# Fitting a helical minibinder to a Vibrio ImpA-domain protein

One tyrosine stands out on the target, an ImpA N-terminal domain-containing protein from Vibrio: both helices of the starting 84-residue minibinder touch it.

Target sequence: MSPRLLIENTPFILTAEQEELHNHALYQAVKKEIYRERSPFAGGTDWELVKQNSEQLAQVTGLDLAMSVYYSIACLKLDGLRGYTNGLELMYGCLVSLKEEIKESDKYIERLFHWANAQALIELQNLRASYEMLRELYRCEQLYDRISYLLQAERPGVKADFESIGYLIFEQIDRLETCYQVALKRREFTESGRPAAVVKVTQPGTRWWKLMLMFVLGGAIAGSGVYWWLLQTLGS

Starting binder: SEEERREREEEIAALLRFAREVKRQYFRVKRALEQAIEQYEARGPSPENDKAIEALERALEALKETYQELQRIILERLQELEEQ

That residue, Tyr138, belongs to a mostly helical surface mixing aromatic and charged side chains. All structures and binding effects here are computed rather than measured. Each mutant makes one substitution in the incumbent, the best binder so far, and is compared with it.

## 1. Glutamine in place of Ala13

On binder helix 1, Ala13 rests against target Tyr180 and forms a backbone hydrogen bond with target Gln181. What does a longer, polar glutamine do here?

Result: Predicted affinity decreases, and alanine stays. Gln13 touches target Tyr180, Gln181 and Leu184, but binder Arg17 loses its hydrogen bond to target Gln181, and binder Arg20 its contact with target Glu177. The extra bulk may unsettle these neighbours.

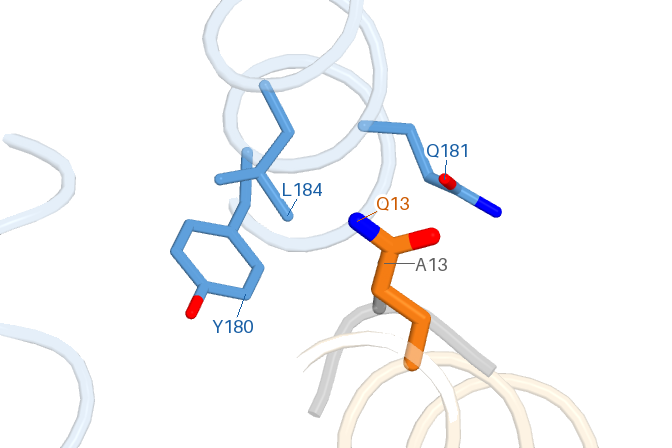
Glutamine (orange) in place of Ala13 (gray), with target Tyr180, Gln181 and Leu184 in blue. Dashes in these pictures mark polar contacts in a single prediction; some don't hold up in repeat predictions, and the text doesn't count them.

## 2. Glutamate in place of Ala59

Ala59, on binder helix 2, sits against target Ile221 and Ala222. How does a charged glutamate fare?

Result: The mutant outperforms the starting design in silico and becomes the incumbent. Glu59 only grazes target Gly218 and Gly219, so its contacts do not explain the gain.

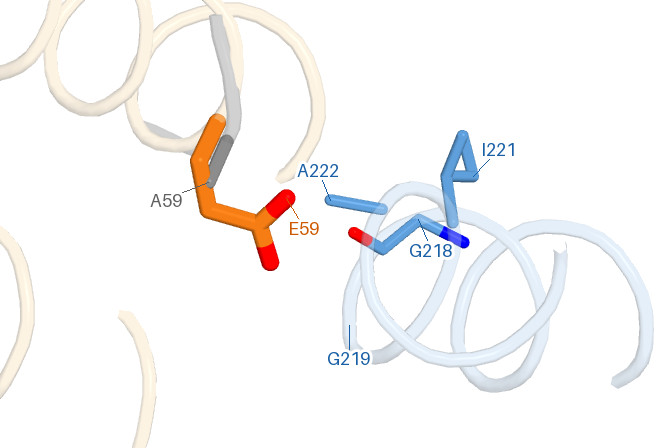
Glutamate in place of Ala59, with target Gly218, Gly219, Ile221 and Ala222.

## 3. Arginine in place of Leu16

Leu16, on binder helix 1, nestles among target Leu134, Tyr138, Glu177 and Tyr180. What follows when arginine takes its seat?

Result: Computed binding goes down sharply, and leucine is kept. The mutant cannot be placed reliably on the target. A long, charged side chain probably suits this largely nonpolar patch poorly, despite the nearby glutamate.

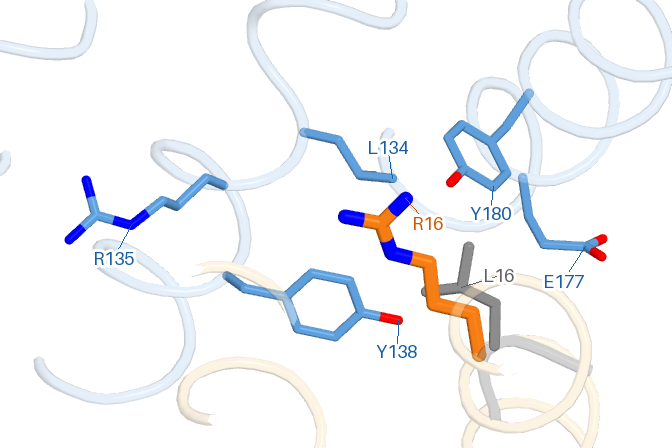
Arginine in place of Leu16, overlaid on the incumbent's pose, with target Leu134, Tyr138, Glu177 and Tyr180.

## 4. Glycine in place of Ala13

Binder Ala13 offers target Tyr180 a methyl group and makes a backbone hydrogen bond with target Gln181. What if glycine removes the methyl?

Result: The substitution is predicted to be harmless, but brings no gain and is not kept. Gly13 retains the hydrogen bond and loses the tyrosine contact, suggesting that the methyl contributes little.

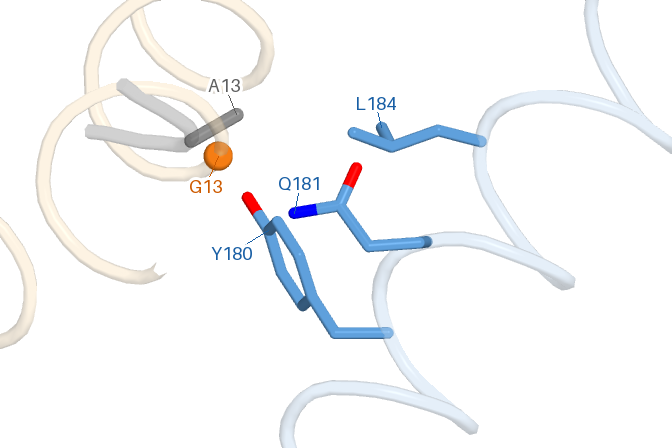
Glycine in place of Ala13, with target Tyr180, Gln181 and Leu184.

## 5. Alanine in place of Glu9

Glu9, early in binder helix 1, forms a salt bridge with target Arg187. How does a small, neutral alanine compare?

Result: Predicted affinity decreases steeply, so glutamate remains. Ala9 has no lasting target contact, and the binder adopts a different pose. The charge pair may help hold this end of the helix in register.

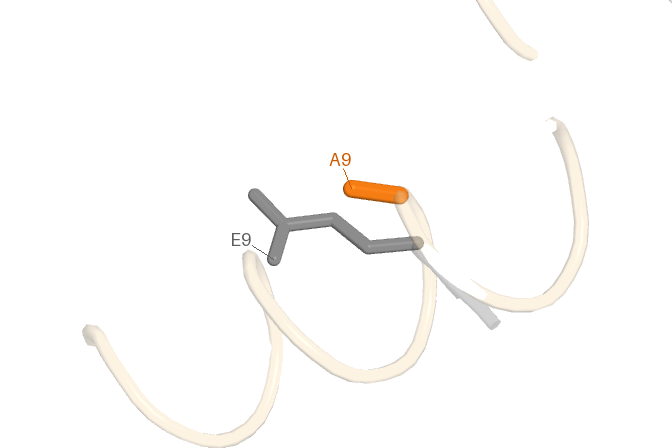
Alanine in place of Glu9, with the binders overlaid and no target residue near enough to draw.

## 6. Isoleucine in place of Leu75

Leu75, on binder helix 2, lies against target Arg135, Tyr138, Arg139 and Gln142. Does its isomer, isoleucine, behave differently?

Result: Computed binding goes up, and the new incumbent carries both Glu59 and Ile75. Isoleucine keeps all those contacts except target Arg135, against which binder Glu82 now rests, while binder Leu16 loses touch with target Leu134. Branching nearer the backbone may give a better local fit.

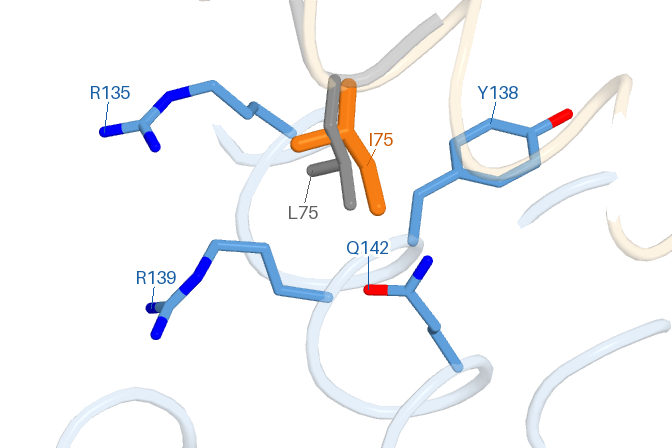
Isoleucine in place of Leu75, with target Arg135, Tyr138, Arg139 and Gln142.

## 7. Methionine in place of Leu16

Binder Leu16 now touches target Tyr138, Glu177 and Tyr180. What does a flexible methionine change?

Result: Predicted affinity holds about level, and leucine stays. Met16 reaches the same residues plus target Leu134. The pose shifts, and neighbouring contacts change, with binder Ile12 leaving target Tyr180. Set beside the arginine mutant, this suggests that nonpolar character matters more here than exact shape.

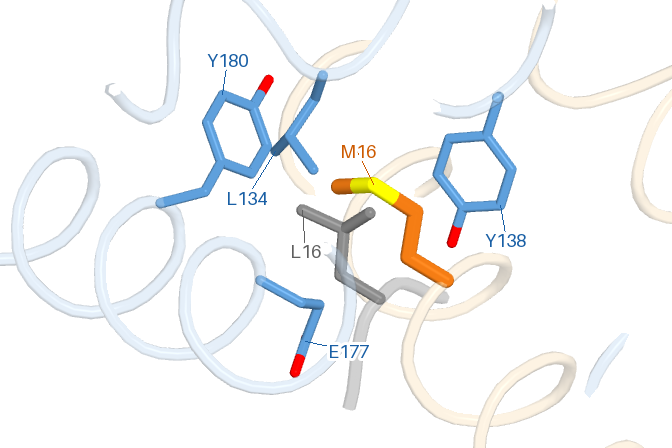
Methionine in place of Leu16, with target Leu134, Tyr138, Glu177 and Tyr180.

## 8. Tryptophan in place of Ile75

Binder Ile75 meets target Tyr138, Arg139 and Gln142. What is the effect of tryptophan's broad aromatic rings?

Result: The mutant underperforms in silico by a wide margin, and isoleucine is retained. The binder sits differently, with Trp75 against target Arg146 instead. The original niche seems to fit leucine or isoleucine but lack room for tryptophan.

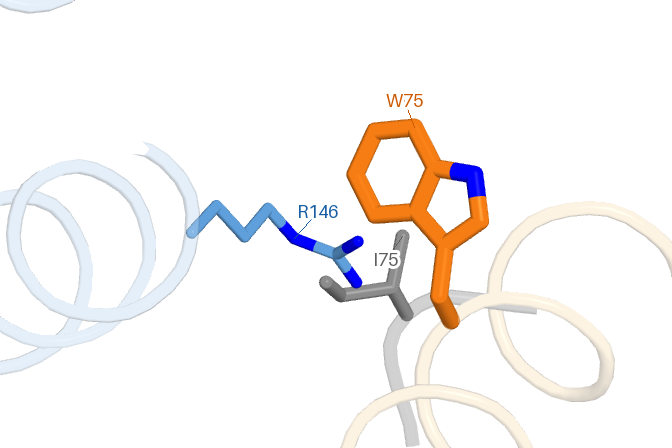
Tryptophan in place of Ile75, with the binders overlaid beside target Arg146.

## 9. Lysine in place of Gln71

Gln71, on binder helix 2, hydrogen-bonds to target Glu141 and Asp145 and touches target Gln142. How does a positive lysine fare beside these acids?

Result: The substitution is predicted to be very harmful, and glutamine stays. No trustworthy bound arrangement emerges. Charge attraction apparently cannot replace the reach and geometry of glutamine's amide.

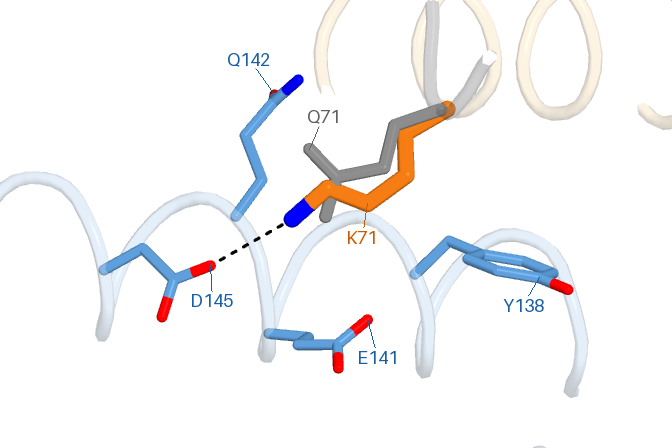
Lysine in place of Gln71, with target Tyr138, Glu141, Gln142 and Asp145.

## 10. Leucine in place of Lys51

Lys51, on binder helix 2, has no consistent partner on the target. Does a nonpolar leucine make a difference?

Result: Computed binding is essentially unchanged, and the incumbent stands. Leu51 finds no partner either, which probably explains the indifference.

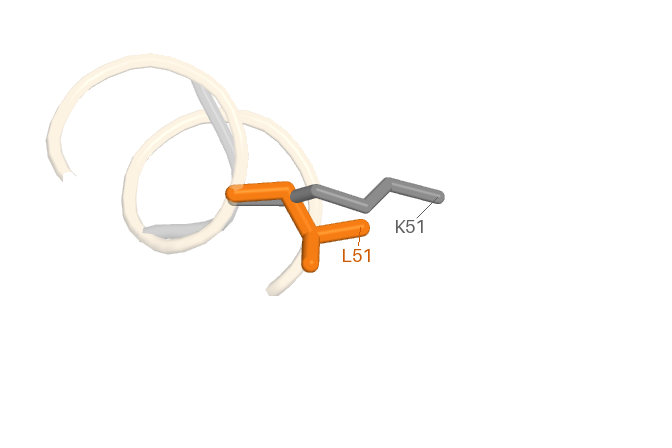
Leucine in place of Lys51, with the binders overlaid and no target residue within drawing range.

## 11. Methionine in place of Glu76

Glu76, on binder helix 2, just brushes target Arg207. What happens when methionine removes the charge?

Result: The mutant roughly ties in silico and is set aside. The pose shifts, and Met76 makes no persistent target contact. Unlike the salt bridge of binder Glu9, this glancing encounter of opposite charges appears dispensable.

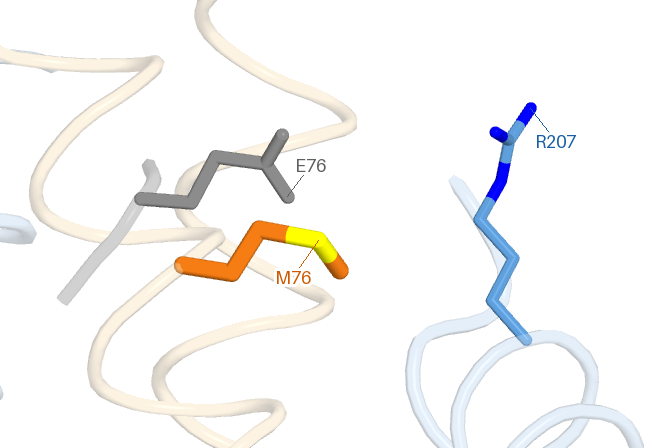
Methionine in place of Glu76, with target Arg207.

## 12. Arginine in place of Lys51

Binder Lys51 still makes no regular contact with the target. What about arginine, which spreads the same charge over a larger group?

Result: Predicted affinity scarcely moves, so lysine remains. Arg51 also lacks a stable partner, although binder Ala52 now meets target Trp229. Both substitutions at this position suggest that it contributes little to the interface.

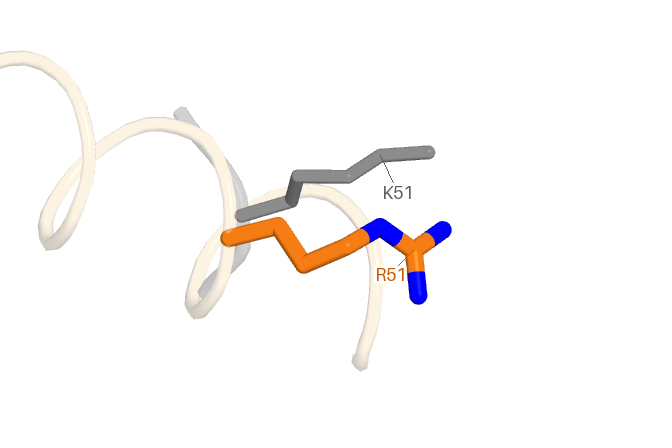
Arginine in place of Lys51, with the binders overlaid and no target residue close enough to show.

## 13. Methionine in place of Arg20

Arg20, on binder helix 1, hydrogen-bonds to target Tyr138 and the backbone of target Phe170, and lies along target Phe170, Ile173, Asp174 and Glu177. How does a long but neutral methionine compare?

Result: Computed binding goes down, and arginine is kept. Met20 lies along the same four residues but makes neither hydrogen bond, while binder Ala52 gains contact with target Trp229. Arginine's charged, hydrogen-bonding tip likely supplies something that packing alone cannot.

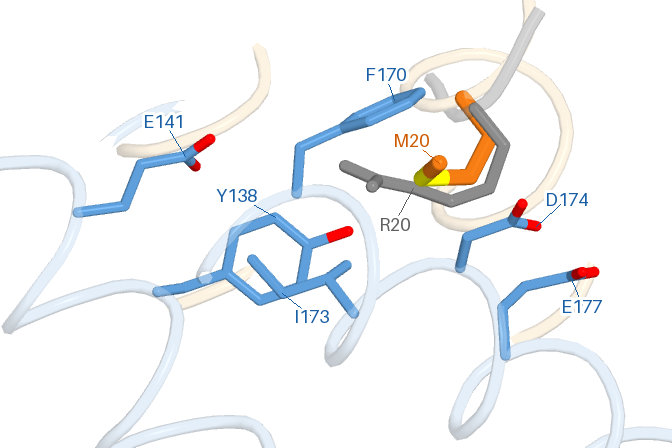
Methionine in place of Arg20, with target Tyr138, Phe170, Ile173, Asp174 and Glu177.

## 14. Glutamine in place of Glu59

In the incumbent, Glu59 has no sustained contact with the target. What does its neutral counterpart, glutamine, do?

Result: The substitution is predicted to be harmless, without benefit, so glutamate stays. In a shifted pose, Gln59 hydrogen-bonds to the backbone of target Gly219, binder Ile73 meets target Trp208, and binder Gln68 leaves target Tyr149. The earlier gain over alanine therefore seems not to require a negative charge.

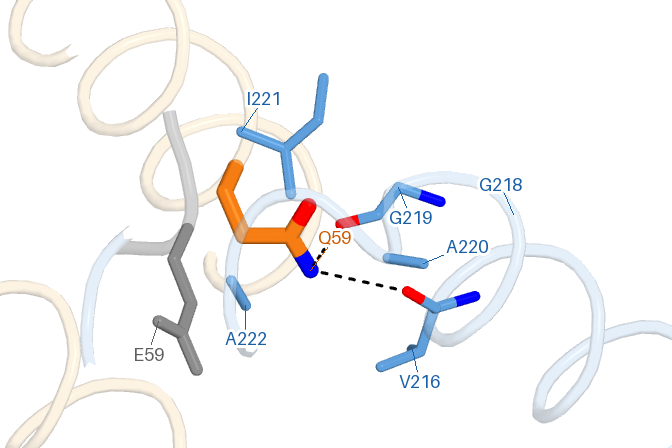
Glutamine in place of Glu59, with target Gly218, Gly219, Ile221 and Ala222.

## 15. Glutamate in place of Arg58

Arg58, on binder helix 2, holds no target residue consistently. What comes of reversing its charge with glutamate?

Result: The two designs perform about equally in silico, and the incumbent remains. Glu58 is likewise unengaged. Binder Ala36, Gln39 and Ala52 gain contact with target Trp229, while binder Lys30 and Glu82 stop packing against target Glu163 and Arg135, respectively. These changes may cancel, or simply matter little.

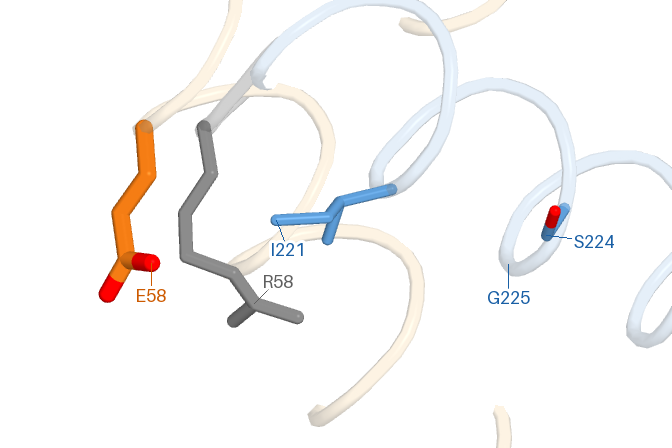
Glutamate in place of Arg58, with target Ile221, Ser224 and Gly225.

## What this target wants from a binder

The best design overall is mutant 6, with glutamate in place of Ala59 and isoleucine in place of Leu75. It outperforms the starting design in silico, and its interface is predicted with confidence.

Final binder: SEEERREREEEIAALLRFAREVKRQYFRVKRALEQAIEQYEARGPSPENDKAIEALERELEALKETYQELQRIIIERLQELEEQ

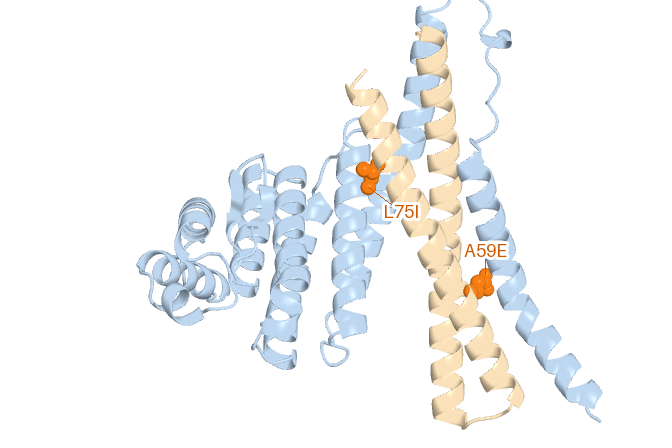
The final complex, with the target pale blue, the binder pale orange and the substituted Glu59 and Ile75 side chains as orange spheres.

On binder helix 1, the predictions favor glutamate at position 9 to pair with target Arg187, and a small alanine or glycine at 13. Position 16 suits a nonpolar leucine or methionine against target Tyr138 and Tyr180, and position 20 an arginine that hydrogen-bonds to target Tyr138 and the Phe170 backbone.

On binder helix 2, they favor glutamine at 71 to bridge target Glu141 and Asp145, and isoleucine at 75 beside target Tyr138. Glutamate or glutamine serves at 59, for reasons the contacts leave unclear, while positions 51, 58 and 76 tolerate the substitutions tried.

The predictions argue against added bulk at binder positions 13 and 75, positive charge at 16 and 71, and stripping the charged groups from 9 and 20.